Interviewer: The target is the TonB C-terminal domain-containing protein from Accumulibacter sp., possibly a single domain of it. The starting binder is a minibinder of 82 residues.

Target sequence: MQRFLDELEAQARTAPKPSLAQRSLAQAAELGRLQAQRDEQGLLMLERRPDSPPPDPFSLDLYLDGVVKRLNRSAAFVRNDPRSRGVRSAAVQFRINPNGSLKSFAVLNAGDQQDEIAFIRSVVERSIPFAAFPPDIDRAARSLGVTICIQPGRAGGFGFTRLPNGRAC

Starting binder sequence: SRYERMSREEKLADFERLRARAERLLGGRPDLADEAYAFDVLRRYFAYAYYRAPDDPATVRIINRALELMAAFLDELEAQLS

Predicted starting complex, target first:
């Protein structure tokens, strides 16, 4: 973000009659500062790289769908484990590094499911590393935070789902 | 701003109209590459904020401002091209 903002300021200094494009990029830099402030506090939190605009939301959505698919593959592998049948509604919150490893992990909203929390953690650990960040996301973010819902499945076991637009589980 | 009275669905509809207008004005115009880049940056700020938390009050401010800037950009661009 800082180097992106520095570049915009340099362009303004070298263009005595600022163009529409230059004026608009200067206004976008203010949006960038506001968004970076929100990213540090939000539910789906990018730890933004300085000097870069945010990633395309299609790229972000596609990447997170891949994370969910990998989690569900791991859950399906242990579907017949008695511990899978005991899992109830919960959420997991991750921070993912650019190489697909976990920076942090927590199980949320699990109520009194202490043994199931340990089992959920083991299922998540089977799923790492996730795919590395694609270039659009890697350019924009040093890490990516996401909350994913856990629900009992119809065929037994449990599954992972992602709610749209940052909805809470 | 007029966006403060809009629902999130109305804002998305307006965003899509702005995108379509931008494609009409900027598409196939390599002489307007700087303008296309500037609009795409504004679009990314809208889309990222809307995708993430369209109803969060602090994020709504960013969404509304991005839409205002996109609309003003296109009005000025169209005036320059006429």

All structures here are computed, and so is the direction of every binding change; no measurement has confirmed any of them.

The first mutant carries two mutations on the binder's helix 2, Y37→E and R52→N. What happens?

Designer: Predicted affinity increases, so both mutations are carried into the new parent. The contacts don't explain why. Y37 packs against the target's L25, and E37 has no steady partner. R52 reaches the target's D39 through a salt bridge and hydrogen-bonds to the backbone of R38 and L44; N52 gives all that up and rests on the target's M45 and L60. Nearby, the binder's T59 gains a hydrogen bond to the target's R38, while Y51 loses its contacts with D61 and R162. On paper that is a net loss of polar contacts, and the two mutations aren't separated.

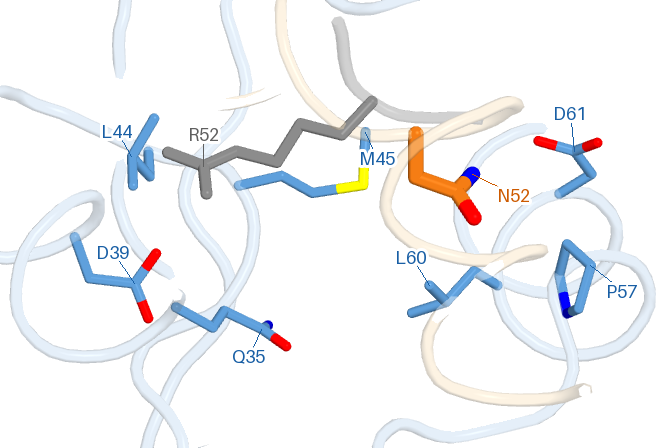
Close-up of the binder's R52→N, with the old side chain in gray, the new one in orange and the target's Q35, D39, L44, M45, P57, L60 and D61 in blue. Here and below, any dashes link polar atoms that lie close in one sampled model; a bond that most other predictions lack is treated as absent in the text.

Interviewer: Next, a single mutation in the middle of helix 2: Y48→H.

Designer: The modelled interface deteriorates, and the parent stays as it is. Y48 lies across the target's Q35, L46, P54 and L60 and hydrogen-bonds to the backbone of L46. H48 keeps L46 and P54 and hydrogen-bonds to Q35, but loses L60 and the bond to the L46 backbone. A likely reason is that the smaller, more polar ring covers less of this largely nonpolar patch.

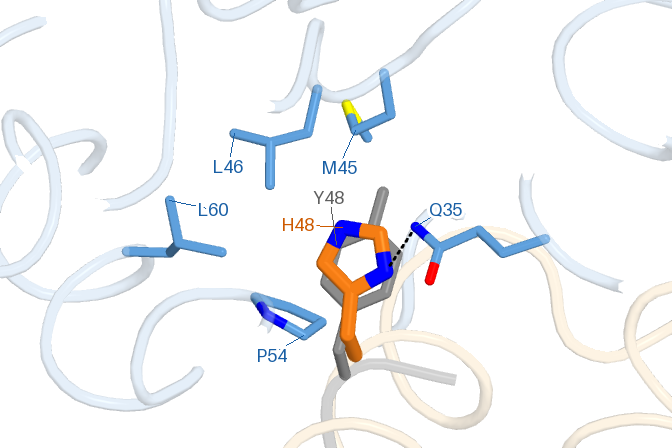
Close-up of the binder's Y48→H beside the target's Q35, M45, L46, P54 and L60.

Interviewer: Now a pair: A47→T on helix 2 and D56→A in the loop that follows it.

Designer: Predicted affinity decreases, and neither mutation is kept. T47 still sits against the target's P57, just as A47 does. D56 forms a salt bridge with the target's R38, whereas A56 makes only slight contact with L43. Losing a charge that pairs with R38 probably contributes, though the mutant can't rule out a cost from T47.

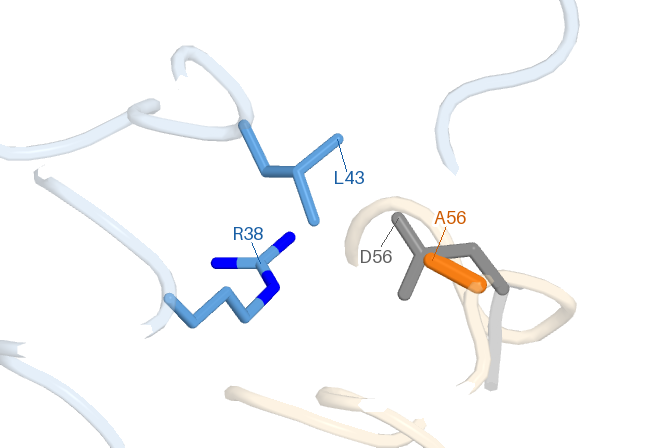
Close-up of the binder's D56→A beside the target's R38 and L43.

Interviewer: What about A47→W together with E76→F, the second one on helix 3?

Designer: The modelled interface deteriorates badly, so the parent is unchanged. The model can't place this mutant reliably, which leaves no new contacts to read. In the parent, A47 is a small residue against the target's P57, while E76 packs on L20 and pairs with the positive R23. W is far bulkier than A, and F can't form a salt bridge; either change could plausibly hurt, and nothing here separates them.

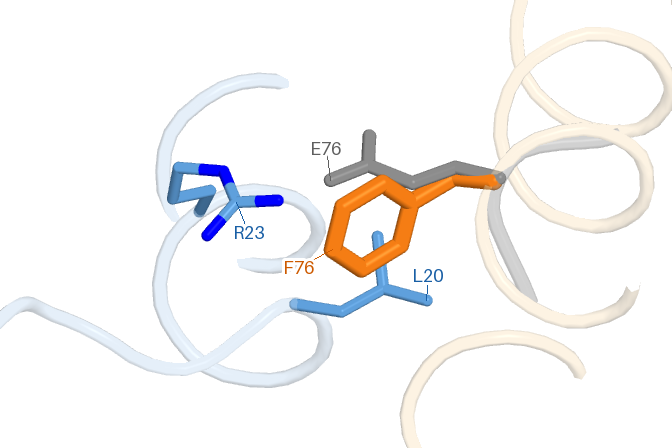
Close-up of the binder's E76→F, laid onto the earlier design's pose, beside the target's L20 and R23.

Interviewer: Back to position 48, this time alone and with a much smaller residue: Y48→S.

Designer: A large drop in predicted affinity, and the parent stands. S48 touches only the target's P54; the contacts with Q35, L46 and L60 are gone. Other contacts go too, including the binder's R44 with the target's D136 and the binder's D56 with the target's R38. The simplest inference is that S is too small to fill the space the tyrosine ring occupies.

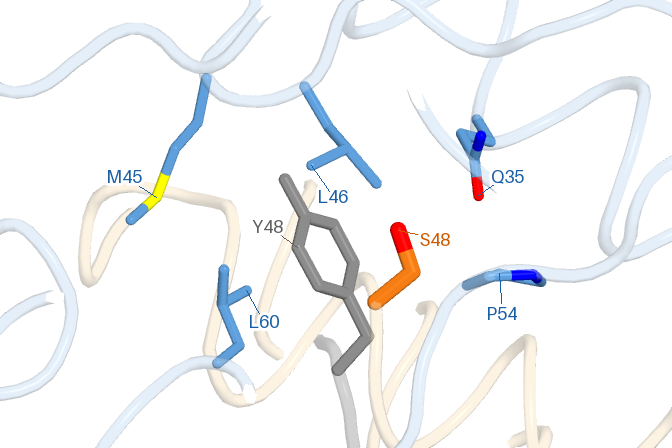
Close-up of the binder's Y48→S beside the target's Q35, M45, L46, P54 and L60.

Interviewer: Two mutations to tyrosine come next: V41→Y on helix 2 and F73→Y on helix 3.

Designer: Predicted affinity decreases, and both are dropped. The contact lists hardly show why: position 41 still packs on the target's L25 and P53, position 73 still packs on L20 and S24, and two binder residues elsewhere even gain contacts. One possibility is that each tyrosine brings a polar hydroxyl to a mostly nonpolar spot, but that is a guess.

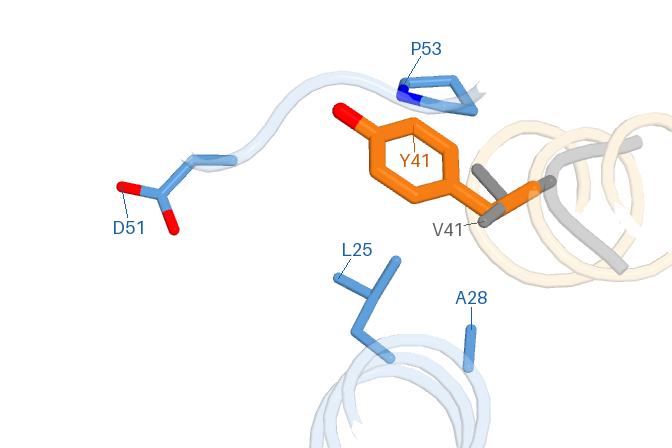
Close-up of the binder's V41→Y beside the target's L25, A28, D51 and P53.

Interviewer: Then three at once: E23→A on helix 1, A53→L in the loop after helix 2, and V60→Q on helix 3.

Designer: The modelled interface improves, and all three mutations join the parent. Only position 53 changes its own contacts: A53 grazes the target's N165, while L53 packs along R38. Positions 23 and 60 have no steady target contact before or after. The larger nonpolar side chain at 53 may well help by covering part of R38, but the other two can't be excluded.

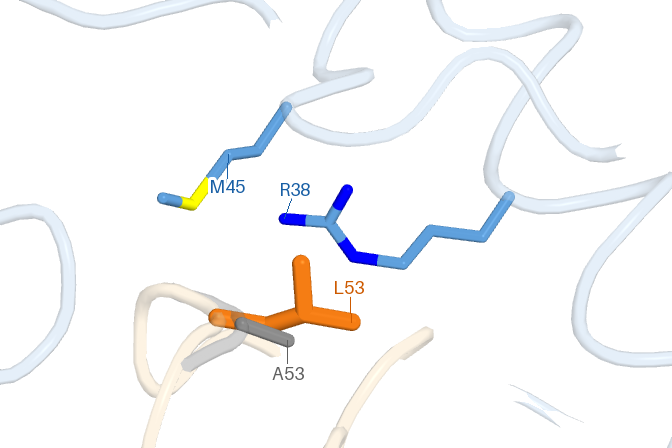
Close-up of the binder's A53→L beside the target's R38 and M45.

Interviewer: From that parent, another three: R8→Y on helix 1, L53→N in the loop, and A66→M on helix 3.

Designer: Predicted affinity decreases sharply, and none is kept. Y8 actually gains contacts, with hydrogen bonds to the target's N165 and R167, and M66 stays on L31 as A66 does. N53, however, leaves R38 and makes only slight contact with L43. Losing the nonpolar cover on R38 is a reasonable suspect, yet it hardly accounts for so large a drop, and the three aren't separated.

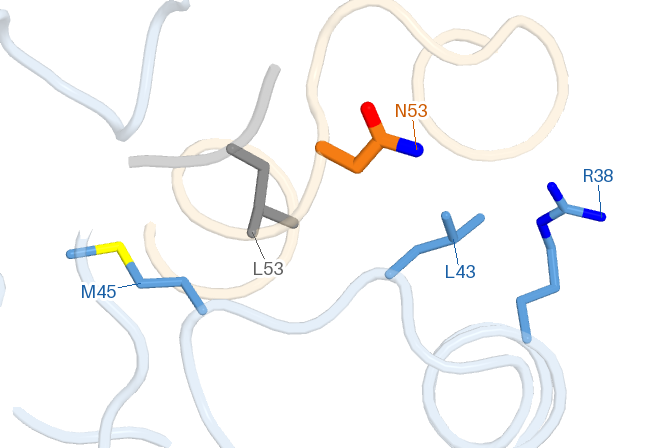
Close-up of the binder's L53→N beside the target's R38, L43 and M45.

Interviewer: A single small mutation at the start of helix 3: A58→G.

Designer: Predicted affinity holds about level, so the parent doesn't change. A58 packs on the target's R38, and G58 only grazes it. The methyl group lost is tiny, which fits a contact that matters little.

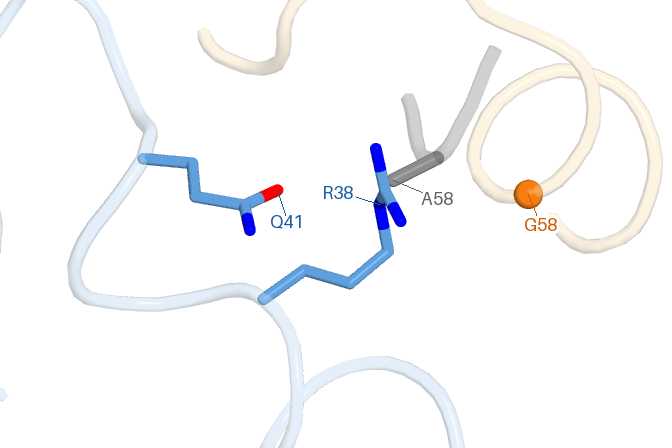
Close-up of the binder's A58→G beside the target's R38 and Q41.

Interviewer: Now R44→N on helix 2, paired with D56→W in the loop.

Designer: The modelled interface deteriorates by a wide margin, and the parent remains. R44 packs on the target's P53 and P54, hydrogen-bonds to the backbone of P54 and forms a salt bridge with D136; N44 retains only the bond to the P54 backbone. W56 lies against the target's R38, where D56 pairs with it by charge. The mutant therefore loses two salt bridges at once, a plausible cause that leaves the two shares unknown.

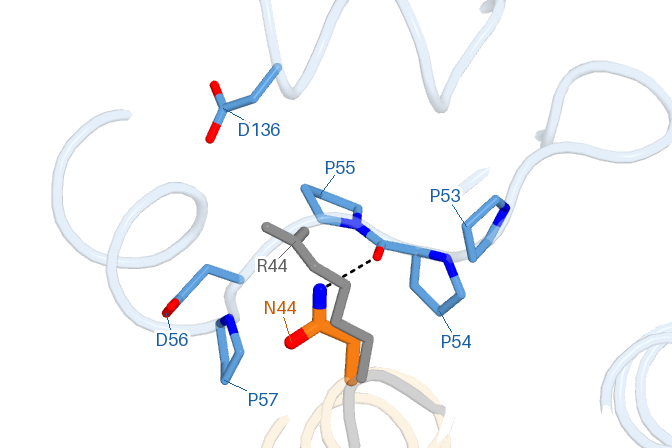
Close-up of the binder's R44→N beside the target's P53, P54, P55, D56, P57 and D136.

Interviewer: Two on helix 3: R65→Y and L69→V.

Designer: Predicted affinity decreases, and the parent keeps R65 and L69. R65 packs on the target's E30, L31 and L34 and pairs with E30 by charge; Y65 still touches E30 and L31 but has no charge to offer. L69 covers Q27 and L31, and the shorter V69 reaches only Q27. Both changes point the same way, so the blame can't be divided.

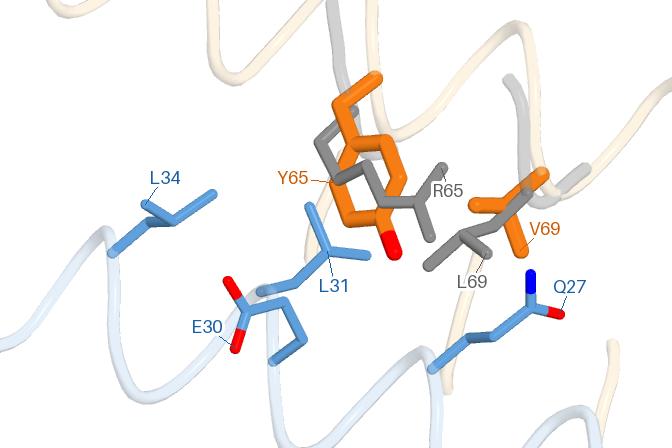
Close-up of the binder's R65→Y and L69→V beside the target's Q27, E30, L31 and L34.

Interviewer: Y48→H returns in new company: E37→Y, also on helix 2, and A72→G on helix 3.

Designer: No clear change in predicted affinity, and the parent stays. Y37 packs on the target's L25 again. H48 keeps Q35, L46 and P54, loses L60 and gains a hydrogen bond to D39. Position 72 touches nothing steadily either way. Elsewhere, the binder's R65 loses its salt bridge with the target's E30, while Y45 gains contacts. Gains and losses may simply offset each other.

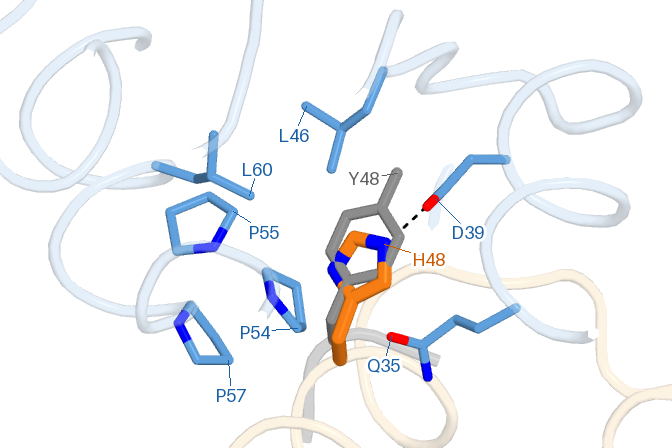
Close-up of the binder's Y48→H beside the target's Q35, D39, L46, P54, P55, P57 and L60.

Interviewer: And Y48→H with D14→E, a mutation on helix 1?

Designer: Again the modelled interface is about as good as before, with nothing carried forward. D14 and E14 both lack a steady target contact. H48 once more swaps the target's L60 for a hydrogen bond to D39, and that new polar contact may offset the lost packing.

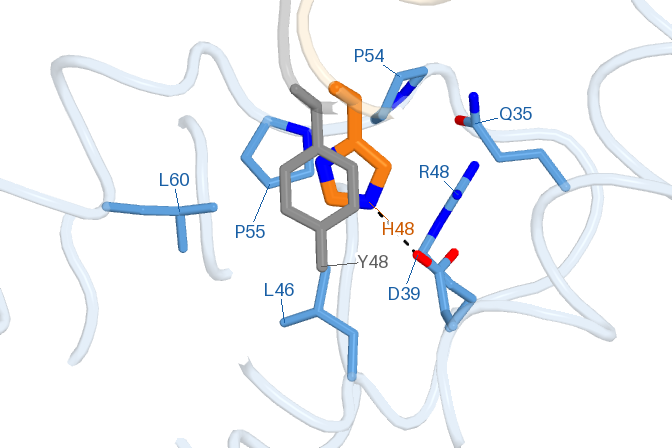
Close-up of the binder's Y48→H beside the target's Q35, D39, L46, R48, P54, P55 and L60.

Interviewer: A lone mutation on helix 1: E9→A.

Designer: The modelled interface improves, and A9 enters the parent. Neither E9 nor A9 has a steady target contact, so any effect must be indirect. The binder's E37 now packs on the target's F4, and N52 again touches M45. Those shifts accompany the gain without really explaining it.

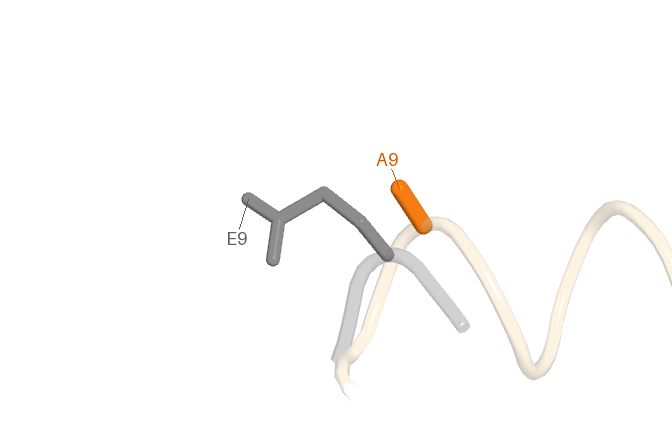
Close-up of the binder's E9→A, where no target residue is close enough to be drawn.

Interviewer: Next, Y50→L at the end of helix 2 together with L53→E in the loop.

Designer: Predicted affinity stays roughly where it is, and so does the parent. The backbone at both positions gives up a hydrogen bond to the target's N165. In exchange, E53 adds a salt bridge with R38 while still packing on it. Opposite charge seems to be an acceptable alternative to nonpolar cover here, at least alongside L50.

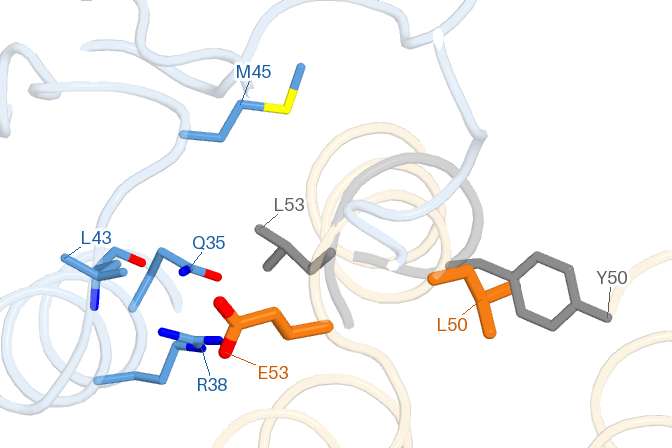
Close-up of the binder's Y50→L and L53→E beside the target's Q35, R38, L43 and M45.

Interviewer: Three conservative mutations: L42→I and Y51→F on helix 2, with I62→V on helix 3.

Designer: Predicted affinity decreases, and all three are left out. I42 has only slight contacts where L42 packs on the target's A28. F51 still rests on P57, but the backbone there loses its hydrogen bond to N165. V62 keeps L34 and Q35 and lets go of R38. Several small losses in fit may add up, though no single one can be blamed.

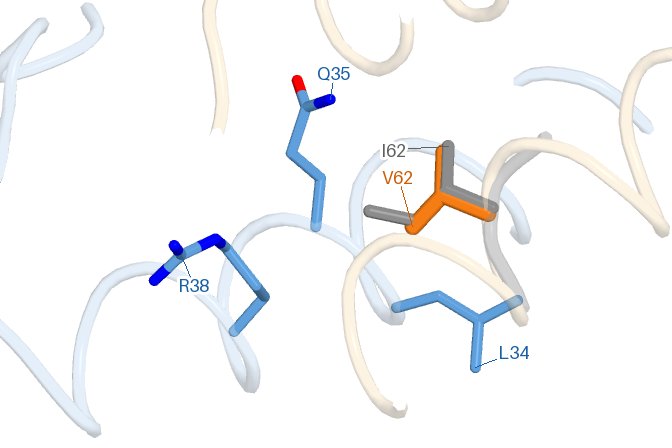
Close-up of the binder's I62→V beside the target's L34, Q35 and R38.

Interviewer: And R8→F on helix 1 with D34→L and L42→A on helix 2?

Designer: The modelled interface deteriorates severely, and the parent is retained. L34 does gain packing on the target's F4 and E7, but F8 has no steady contact and A42 no longer reaches A28. The binder's A38 also loses L25. A42 is probably too short to fill L42's place, though the contacts don't show how much each mutation costs.

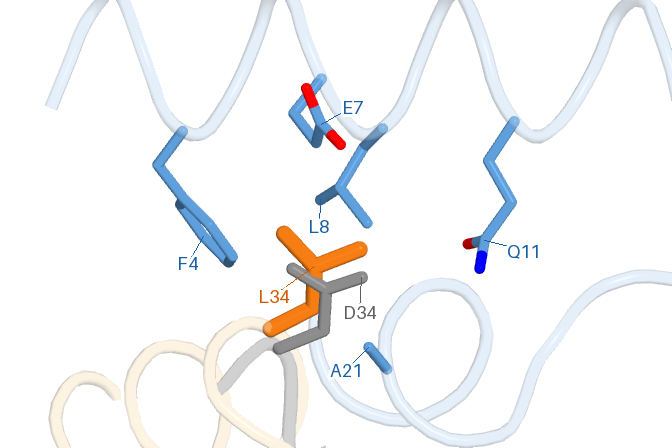
Close-up of the binder's D34→L beside the target's F4, E7, L8, Q11 and A21.

Interviewer: So which design is the best overall?

Designer: The parent that came out of E9→A. It differs from the start by Y37→E, R52→N, E23→A, A53→L, V60→Q and E9→A, and its predicted affinity is far higher than the starting binder's.

Best design sequence: SRYERMSRAEKLADFERLRARAARLLGGRPDLADEAEAFDVLRRYFAYAYYNLPDDPATQRIINRALELMAAFLDELEAQLS

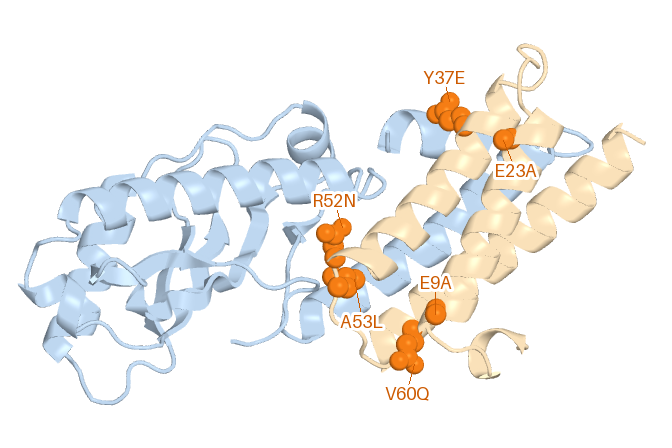
The whole final complex, with the target in pale blue, the binder in pale orange and the side chains that differ from the start as orange spheres.

Interviewer: What does this target want from a binder?

Designer: The predictions favor two binder helices, 2 and 3, offering nonpolar side chains framed by well-placed charges.

At the center, position 48 favors a large aromatic residue over the target's Q35, L46, P54 and L60. S is much worse there; H is worse alone, yet about level in two combinations. Around it, keep V41, L42, I62, L69 and F73, which cover the target's L20, L25, A28, L31 and L34. Every replacement tried at these positions sits in a mutant that loses, though always with company. Position 47 is best kept small against P57, with the same caveat.

For charge, the predictions favor keeping R44 near the target's D136, R65 near E30, D56 near R38 and E76 near R23. Each was replaced only in losing pairs, so their individual worth stays open. Position 53 can use L, or apparently E, to engage R38; N appears only in a mutant that fares far worse. Position 58 tolerates G.

Finally, avoid judging by contact counts alone. E9→A helps without touching the target, and the gain with Y37→E and R52→N comes despite lost polar contacts.